Side-chain changes in a minibinder against a Bacteroidota T9SS sorting domain protein

The target was a T9SS type A sorting domain-containing protein from Bacteroidota: MKRLLLIVFIALFSTVSEAQTRPLPLTGAQSSIVRFYPNPATSVINFDFQKDYEKGYSIQIFNAILGRKMYEQANMPERMNVNLSEFSRGIYIYQLRDKSGRMVESGKFQVAK

The starting design was a minibinder of 76 residues: MVEEILERMKEAVRNGEKEFRYIYGGYTFVMFRVEGTIFAILETPDDAYHNVFDEEDKEEKLEKFIEFVREYFRNR

In silico complex, binder last:
């Protein structure tokens, strides 16, 4: 009545060659909007827009270990500096927002004193 | 040990905690929330590595940070 059960044919479809994944560098964004220097910084750090500057950008700077906002500037000029006299030594993260309030870049710098 | 620290950090992020800090062997693992933004940081003796994300993309970006940290310690 019942026939032989068919041999289960294992479909040999293309082995997906798993491309060797490398961890991507952990930057919040490309540092393509501003350049900042020096790094490490001691007394001041500069932020210069590299291209396509327009009014309405804002920046906030946070102490990365304490999680404390240390600086903010709305309506950034095309070139600006930040006095670091109140910044302790350590790691800081800046966050750049466009005029609509959207975060478009972040980066880190060190304060060496 | 590092995997345990990373699992605790992931729990802190997912539970809506405001901060997480753990120091291990000259390394500092940091997460904090401020104004709707989440910061994840690994401070090493030589450098610091970070990711910044909001609540909407936290699962994707947190996992990218976790994988980076795993790879960092795999090569050490």
């Amino acid at each position: 009545m019942k026939r032989l059960l068919l041999i289960v044919f294992i479909a040999l479809f293309s082995t997906v060659s798993e491309a060797q994944t490398r961890p991507l560098p952990l930057t919040g964004a490309q540092s393509s909007i501003v350049r900042f220097y020096p790094n490490p910084a001691t007394s001041v750090i500069n932020f210069d827009f590299q291209k396509d500057y327009e009014k309405g950008y804002s920046i906030q700077i946070f102490n990365a270990i304490l999680g404390r906002k240390m600086y903010e500037q709305a309506n950034m000029p095309e070139r600006m500096n930040v006095n670091l006299s109140e910044f302790s030594r350590g790691i800081y993260i800046y966050q750049l927002r466009d005029k609509s309030g959207r975060m478009v870049e972040s980066g880190k710098f060190q304060v060496a004193k | 040990m590092v995997e345990e620290i990373l699992e605790r950090m992931k729990e802190a992020v997912r539970n809506g905690e405001k901060e997480f800090r753990y120091i291990y062997g000259g390394y500092t693992f940091v997460m904090f929330r401020v104004e709707g933004t989440i910061f994840a940081i690994l401070e090493t003796p030589d450098d610091a590595y970070h990711n910044v994300f909001d609540e909407e993309d936290k699962e994707e970006k947190l996992e990218k940070f976790i994988e980076f940290v795993r790879e960092y310690f795999r090569n050490r």

The site lay mainly on the target's strands and neighbouring loops, where hydrophobic F62, I91, I93 and M103 were accompanied by basic K69, R97 and K108. The binder's strands covered this surface and the target's A64 to L66 loop, while its second helix rested against target L26. All structures and effects described here were computed by a prediction model, not measured, and real binding may differ.

The first variant, R21→S + V30→M + F32→M + K64→I, was predicted to bind worse than the starting design. Binder R21, on strand 1, had hydrogen-bonded to the backbone of target I65 and L66, and binder F32, on strand 2, had covered target A64 and G67. The variant could not be placed reliably. Serine probably lacked the reach of arginine, although no change was tested alone. The starting design remained the current lead.

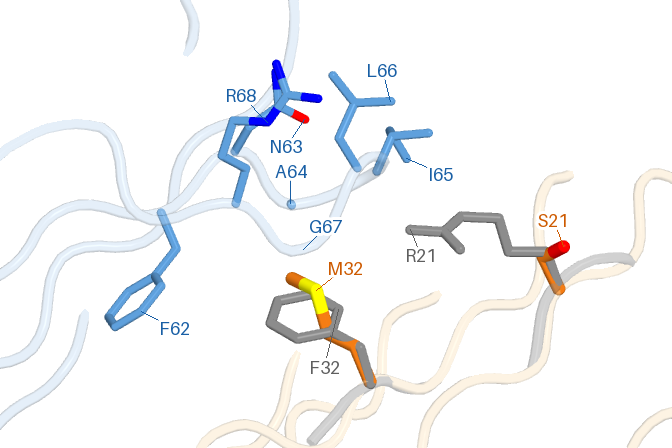
F32→M and R21→S are laid onto the earlier pose near target A64, I65, L66 and G67, with old side chains gray, new ones orange and target residues blue. Only one of the repeated predictions is pictured each time, with dashes for its possible hydrogen bonds; the discussion ignores those that don't recur across predictions.

V30→H + H50→Y + N51→L + R76→Q gave a large predicted gain. On strand 4, binder H50 had touched target I93 and G107 and hydrogen-bonded to S106. Tyrosine kept these contacts, added packing against target S106 and K108, and bonded to the backbone of S106 and G107. Its larger ring and hydroxyl seemed well suited to a strand left open by glycine.

Binder L51 settled against target L26, which asparagine had only grazed. Binder H30 replaced valine's faint contacts with a hydrogen bond to the backbone of target A64 and packing on I65, while position 76 made no lasting contact before or after. The credit could not be divided, and all four changes passed into the current lead.

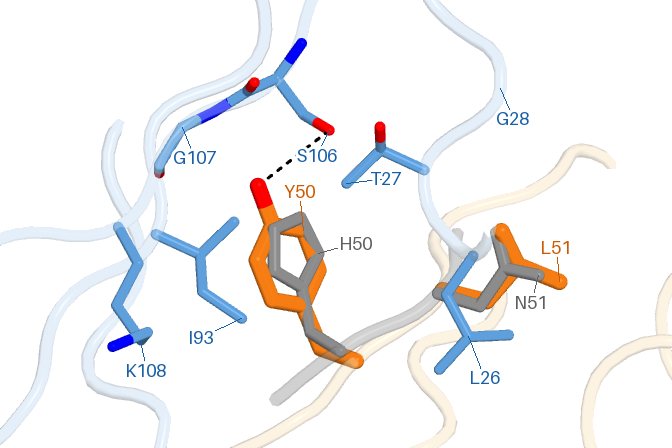
H50→Y and N51→L are shown with target L26, I93, S106, G107 and K108.

For I41→M + Y49→W + F68→W, the predicted effect was strongly negative. Binder I41 had fitted against target A64 and I93, binder Y49 against target P23, and binder F68 against target P23 and L26. No dependable arrangement emerged for the variant. The tryptophans may have been too bulky, or flexible methionine a poor substitute for branched isoleucine.

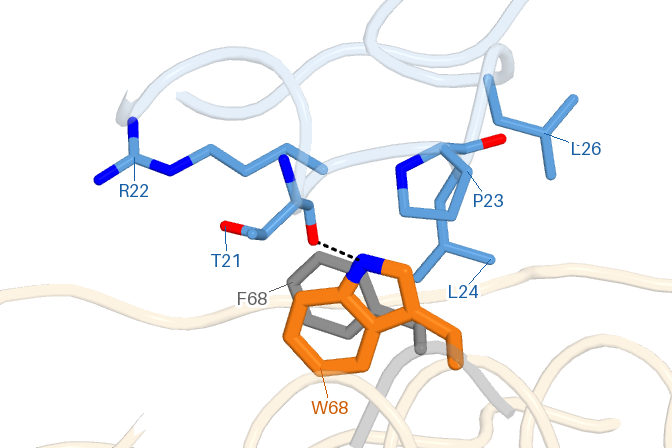
F68→W is shown beside target R22, P23, L24 and L26.

A48→P + D54→N was predicted to bind far worse than the current lead. Both positions lay on strand 4, where binder A48 had brushed target I91 and K108 and binder D54 had formed a salt bridge with target R97. The new complex was too uncertain to interpret. Proline lacks a backbone amide hydrogen and could have disrupted the strand, while asparagine removed the charge needed for the bridge.

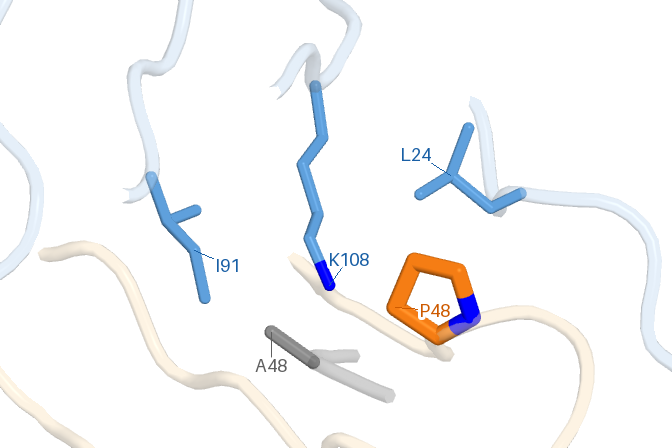
A48→P is shown with target L24, I91 and K108.

A predicted gain came with V34→Y + A40→L + E43→K. On strand 2, binder Y34 retained valine's packing against target F62 and K69 and added a hydrogen bond to K69. On strand 3, binder E43 had scarcely reached target I65, whereas lysine lay against target I91, presumably using its long hydrocarbon stem. Position 40 stayed out of steady contact. Elsewhere, binder F32 gained packing on target F62, and binder E35 lost its salt bridge to target K69. All three changes were carried forward.

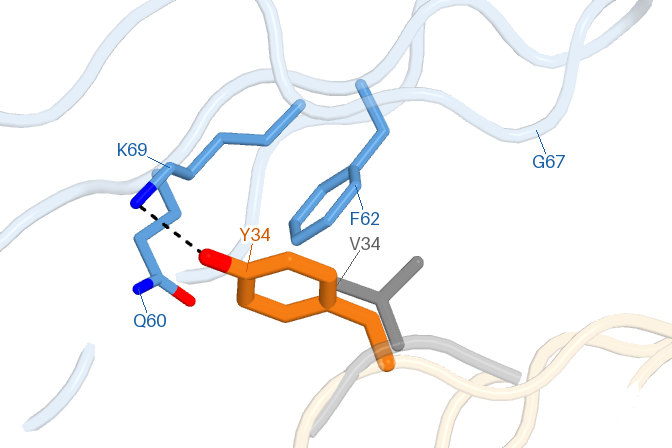
V34→Y is shown among target Q60, F62, G67 and K69.

K43→Y + L51→F + V52→M + F65→R produced a large predicted loss. In the current lead, binder K43, V52 and F65 had rested on target I91, M103 and L26, respectively, with binder L51 only skimming L26. The variant had no trustworthy placement. Putting charged arginine where a phenyl ring had met leucine was one plausible cause, as was crowding from the other changes.

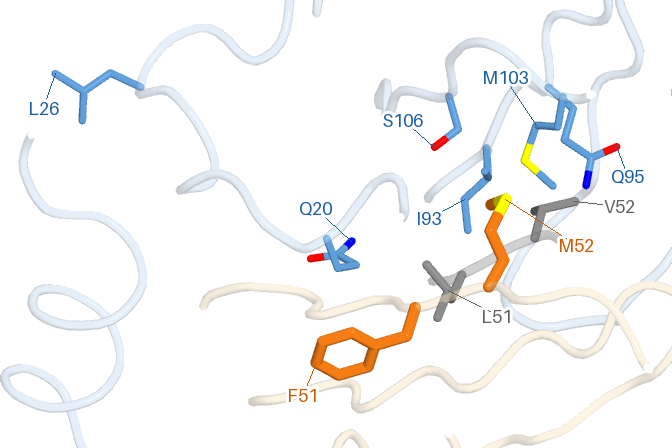
V52→M and L51→F are shown with target L26, I93, M103 and S106.

The predicted effect of R21→M + F32→W + Y34→F + V52→I was also strongly negative. Methionine could not reproduce the hydrogen bond from binder R21 to the backbone of target I65, and phenylalanine lacked the hydroxyl that binder Y34 offered target K69. The other changes enlarged side chains already seated on target F62, A64 and G67 or on M103. With the variant's position unresolved, lost polar bonds and excess bulk both remained possible explanations.

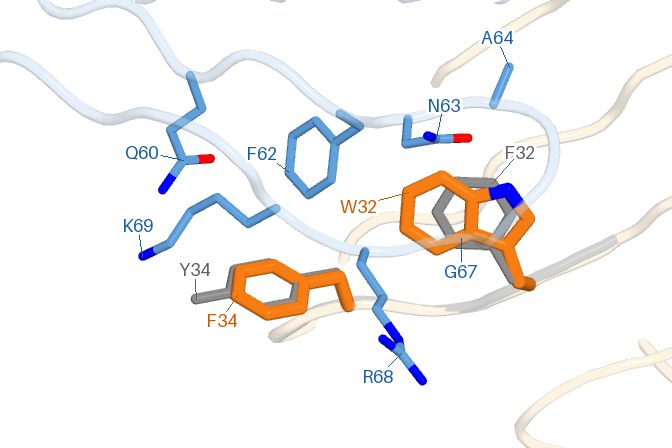
F32→W and Y34→F are laid onto the earlier pose near target F62, A64, G67 and K69.

With Y22→K + H30→V, the design was predicted to bind better. Restoring valine at binder position 30 gave up the hydrogen bond to the backbone of target A64 but preserved packing on I65, so that bond appeared dispensable. Position 22, on strand 1, had no steady contact in either form. Binder R21 regained its packing and backbone hydrogen bond at target L66, and binder K43 reached target I65, although binder I41 lost target A64. Compact valine may have let the target loop settle more comfortably, but its effect was not isolated. This variant became the current lead.

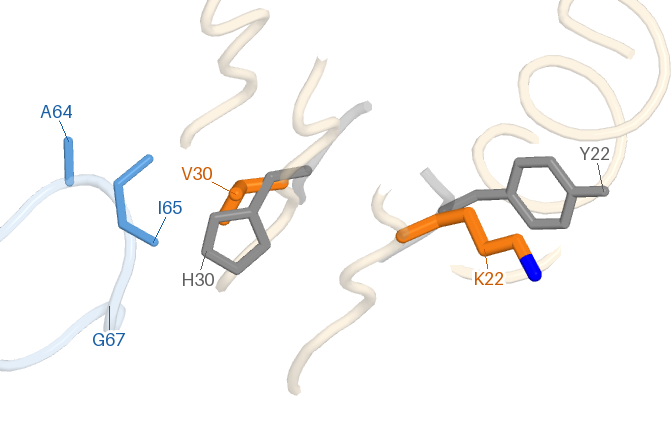
H30→V and Y22→K are shown with target A64, I65 and G67.

I41→L + D47→E + V52→P led to a large predicted loss. The binder shifted, and L41 made only glancing contact with target I93, where isoleucine had packed. Binder E47 did not keep aspartate's salt bridge to target K108, despite having the same charge. Binder P52 still met target M103, but binder F39 left target I93 and binder A48 lost its backbone hydrogen bond to target K108. Proline may have distorted strand 4, so the two conservative changes could not be judged separately.

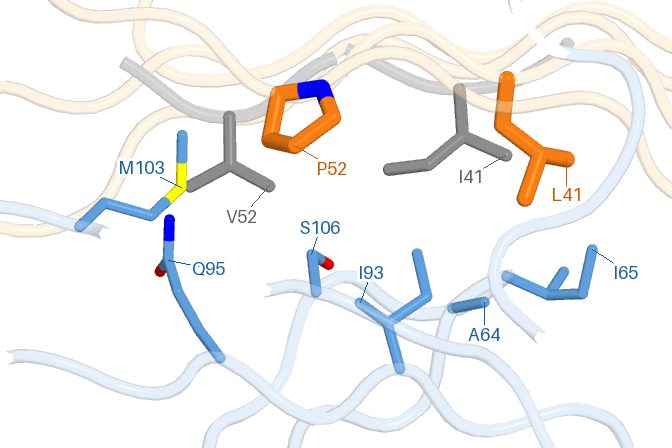
V52→P and I41→L are shown with target A64, I65, I93 and M103.

The variant I41→W + A48→K + D54→N + N75→R was predicted to bind much worse. Binder I41 and A48 had sat against target I93 and I91, whereas binder D54 and N75 had been marginal neighbours of target R97 and R22. No convincing complex was obtained. Tryptophan may have overfilled the space at position 41, and lysine at 48 would have brought a like charge close to target K108.

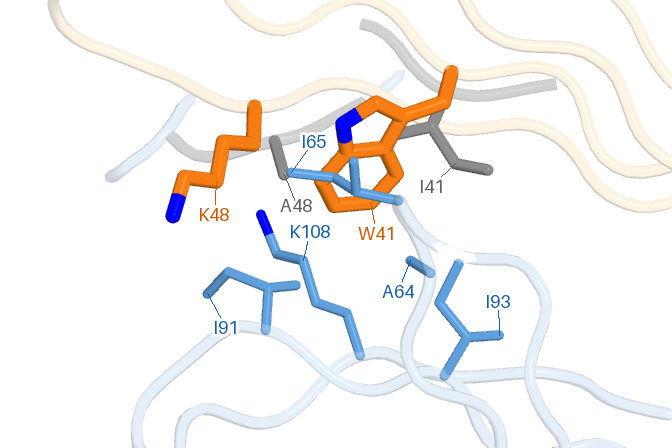
I41→W and A48→K are shown beside target A64, I91, I93 and K108.

Y50→V + V52→L + D54→M + N75→D had a strongly negative predicted effect. Binder Y50 had spanned target T27, I93 and S106 through K108, but valine kept only the packing on I93 and none of the hydrogen bonds. Binder L52 touched target I93 as well as M103, while positions 54 and 75 lost their faint contacts. The binder moved, drawing its L51, F65 and F68 off target L26. Loss of the tyrosine seemed the likeliest cause.

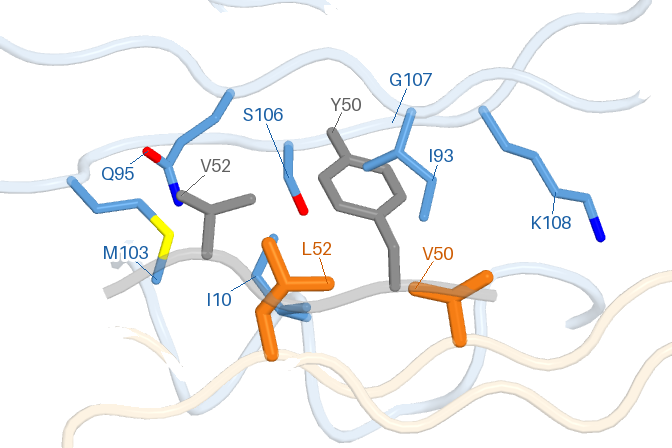
Y50→V and V52→L are shown with target I93, M103, S106, G107 and K108.

A large predicted loss followed R21→K + F32→S + F39→G + E71→V. Binder F32 and F39, on adjacent strands, had shared target F62, with F39 also covering target I93. Binder R21 had held the backbone of target I65 and L66, and binder E71 had leaned on target P23. New contacts could not be assigned reliably, but removing both rings probably hollowed out the hydrophobic centre of the interface.

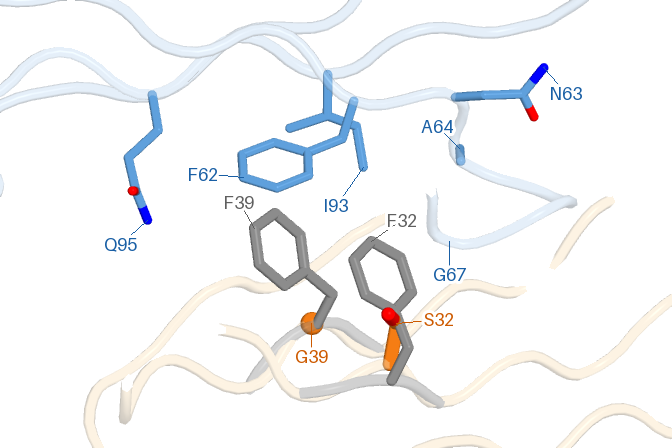
F32→S and F39→G are laid onto the earlier pose near target F62, A64, G67 and I93.

For E35→S + D47→Y + N75→E, the predicted effect was about neutral. Binder Y47 exchanged the salt bridge to target K108 for a hydrogen bond. In a binder loop, S35 made a backbone hydrogen bond to target R97, where glutamate had merely grazed target Q60, and position 75 lost its slight contact with target R22. Binder T37 switched its hydrogen bond from target R97 to Q95. These exchanges apparently balanced, and the current lead was retained.

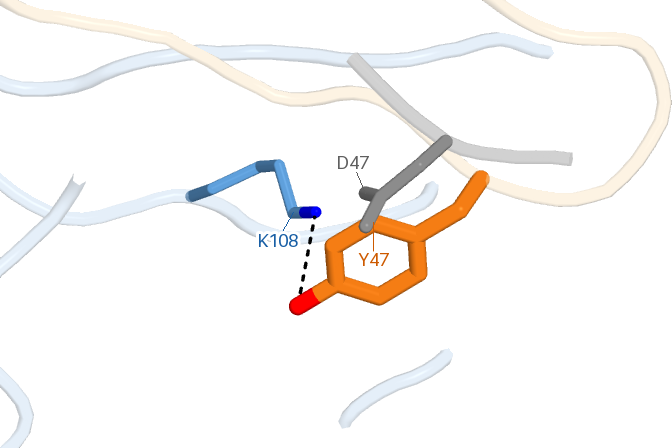
D47→Y is shown beside target K108.

F39→V + D47→F + Y50→Q + F68→M was predicted to bind far worse. It removed the binder's rings from target F62 and I93, from the S106 to K108 stretch, and from L26, along with the charge that had paired with target K108. Its placement was uncertain, plausibly because so much of the interface was disturbed at once.

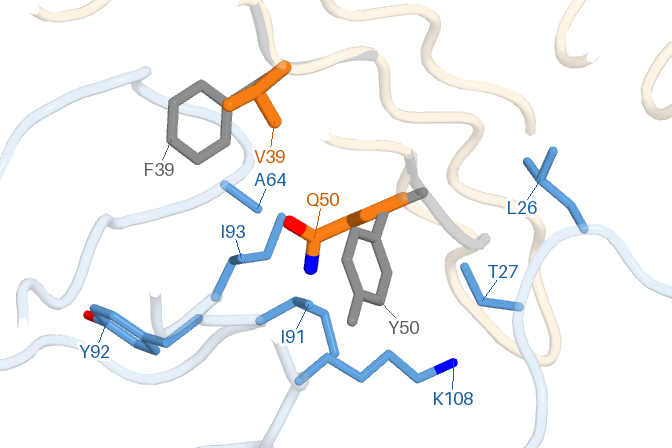
Y50→Q and F39→V are laid onto the earlier pose near target T27, I91, I93 and K108.

F39→D + V52→A + D54→A + E71→D brought a large predicted loss. Binder D39 hydrogen-bonded to target Q95 instead of covering F62 and I93. Binder A52 still reached target M103, but positions 54 and 71 no longer touched target R97 and P23. As the binder shifted, its F32 left target A64 and its F65 and F68 left target L26. The new polar bond seemed poor compensation for the lost hydrophobic packing.

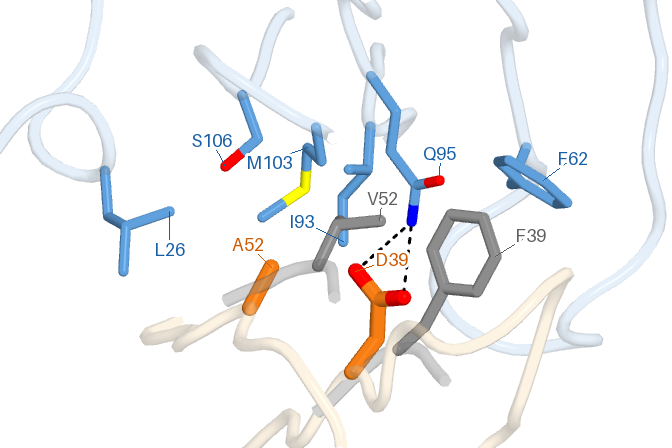
F39→D and V52→A are shown with target F62, I93, Q95 and M103.

The predicted effect of V30→K + F39→R + F53→L was strongly negative. Binder V30 had lain against target I65 and binder F39 against target F62 and I93, while binder F53 had hardly reached target M103. The variant found no well-defined position. Placing positive charges against these nonpolar residues, on an already basic site, was probably unfavorable.

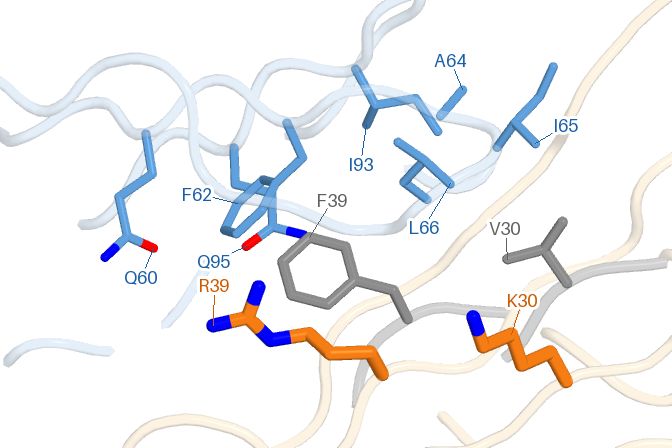
F39→R and V30→K are shown with target F62, I65, I93 and Q95.

The best design overall was the lead established by Y22→K + H30→V, which was predicted to bind far better than the start. Its net changes were Y22→K + V34→Y + A40→L + E43→K + H50→Y + N51→L + R76→Q, and its interface was modelled with confidence.

Its sequence was: MVEEILERMKEAVRNGEKEFRKIYGGYTFVMFRYEGTIFLILKTPDDAYYLVFDEEDKEEKLEKFIEFVREYFRNQ

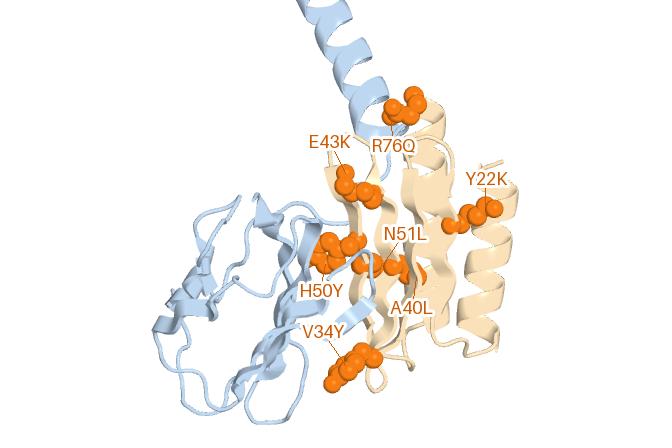
The whole final complex is shown with the target pale blue, the binder pale orange and side chains that differ from the start as orange spheres.

The predictions favored a closely fitted hydrophobic sheet on the binder: F32 and F39 over target F62, F39 and I41 over target I93, valines at 30 and 52 against target I65 and M103, and small A48 beside target I91. Binder L51, F65 and F68 supplied a second nonpolar patch around target L26. Side chains that combined packing with hydrogen bonds were also favored, notably binder Y50 along target S106 to K108, binder Y34 at target K69, and binder R21 at target I65 and L66. Binder K43 added packing on target I65 and I91, and target K108 accepted either aspartate or tyrosine at binder position 47.

Because the changes came in groups, the cautions for single positions remained inferences. The predictions favored designs that avoided proline in strand 4, small or charged replacements for binder F39, loss of the ring at 50, tryptophan at 32, 41 or 68, and positive charge at 30, 48 or 65.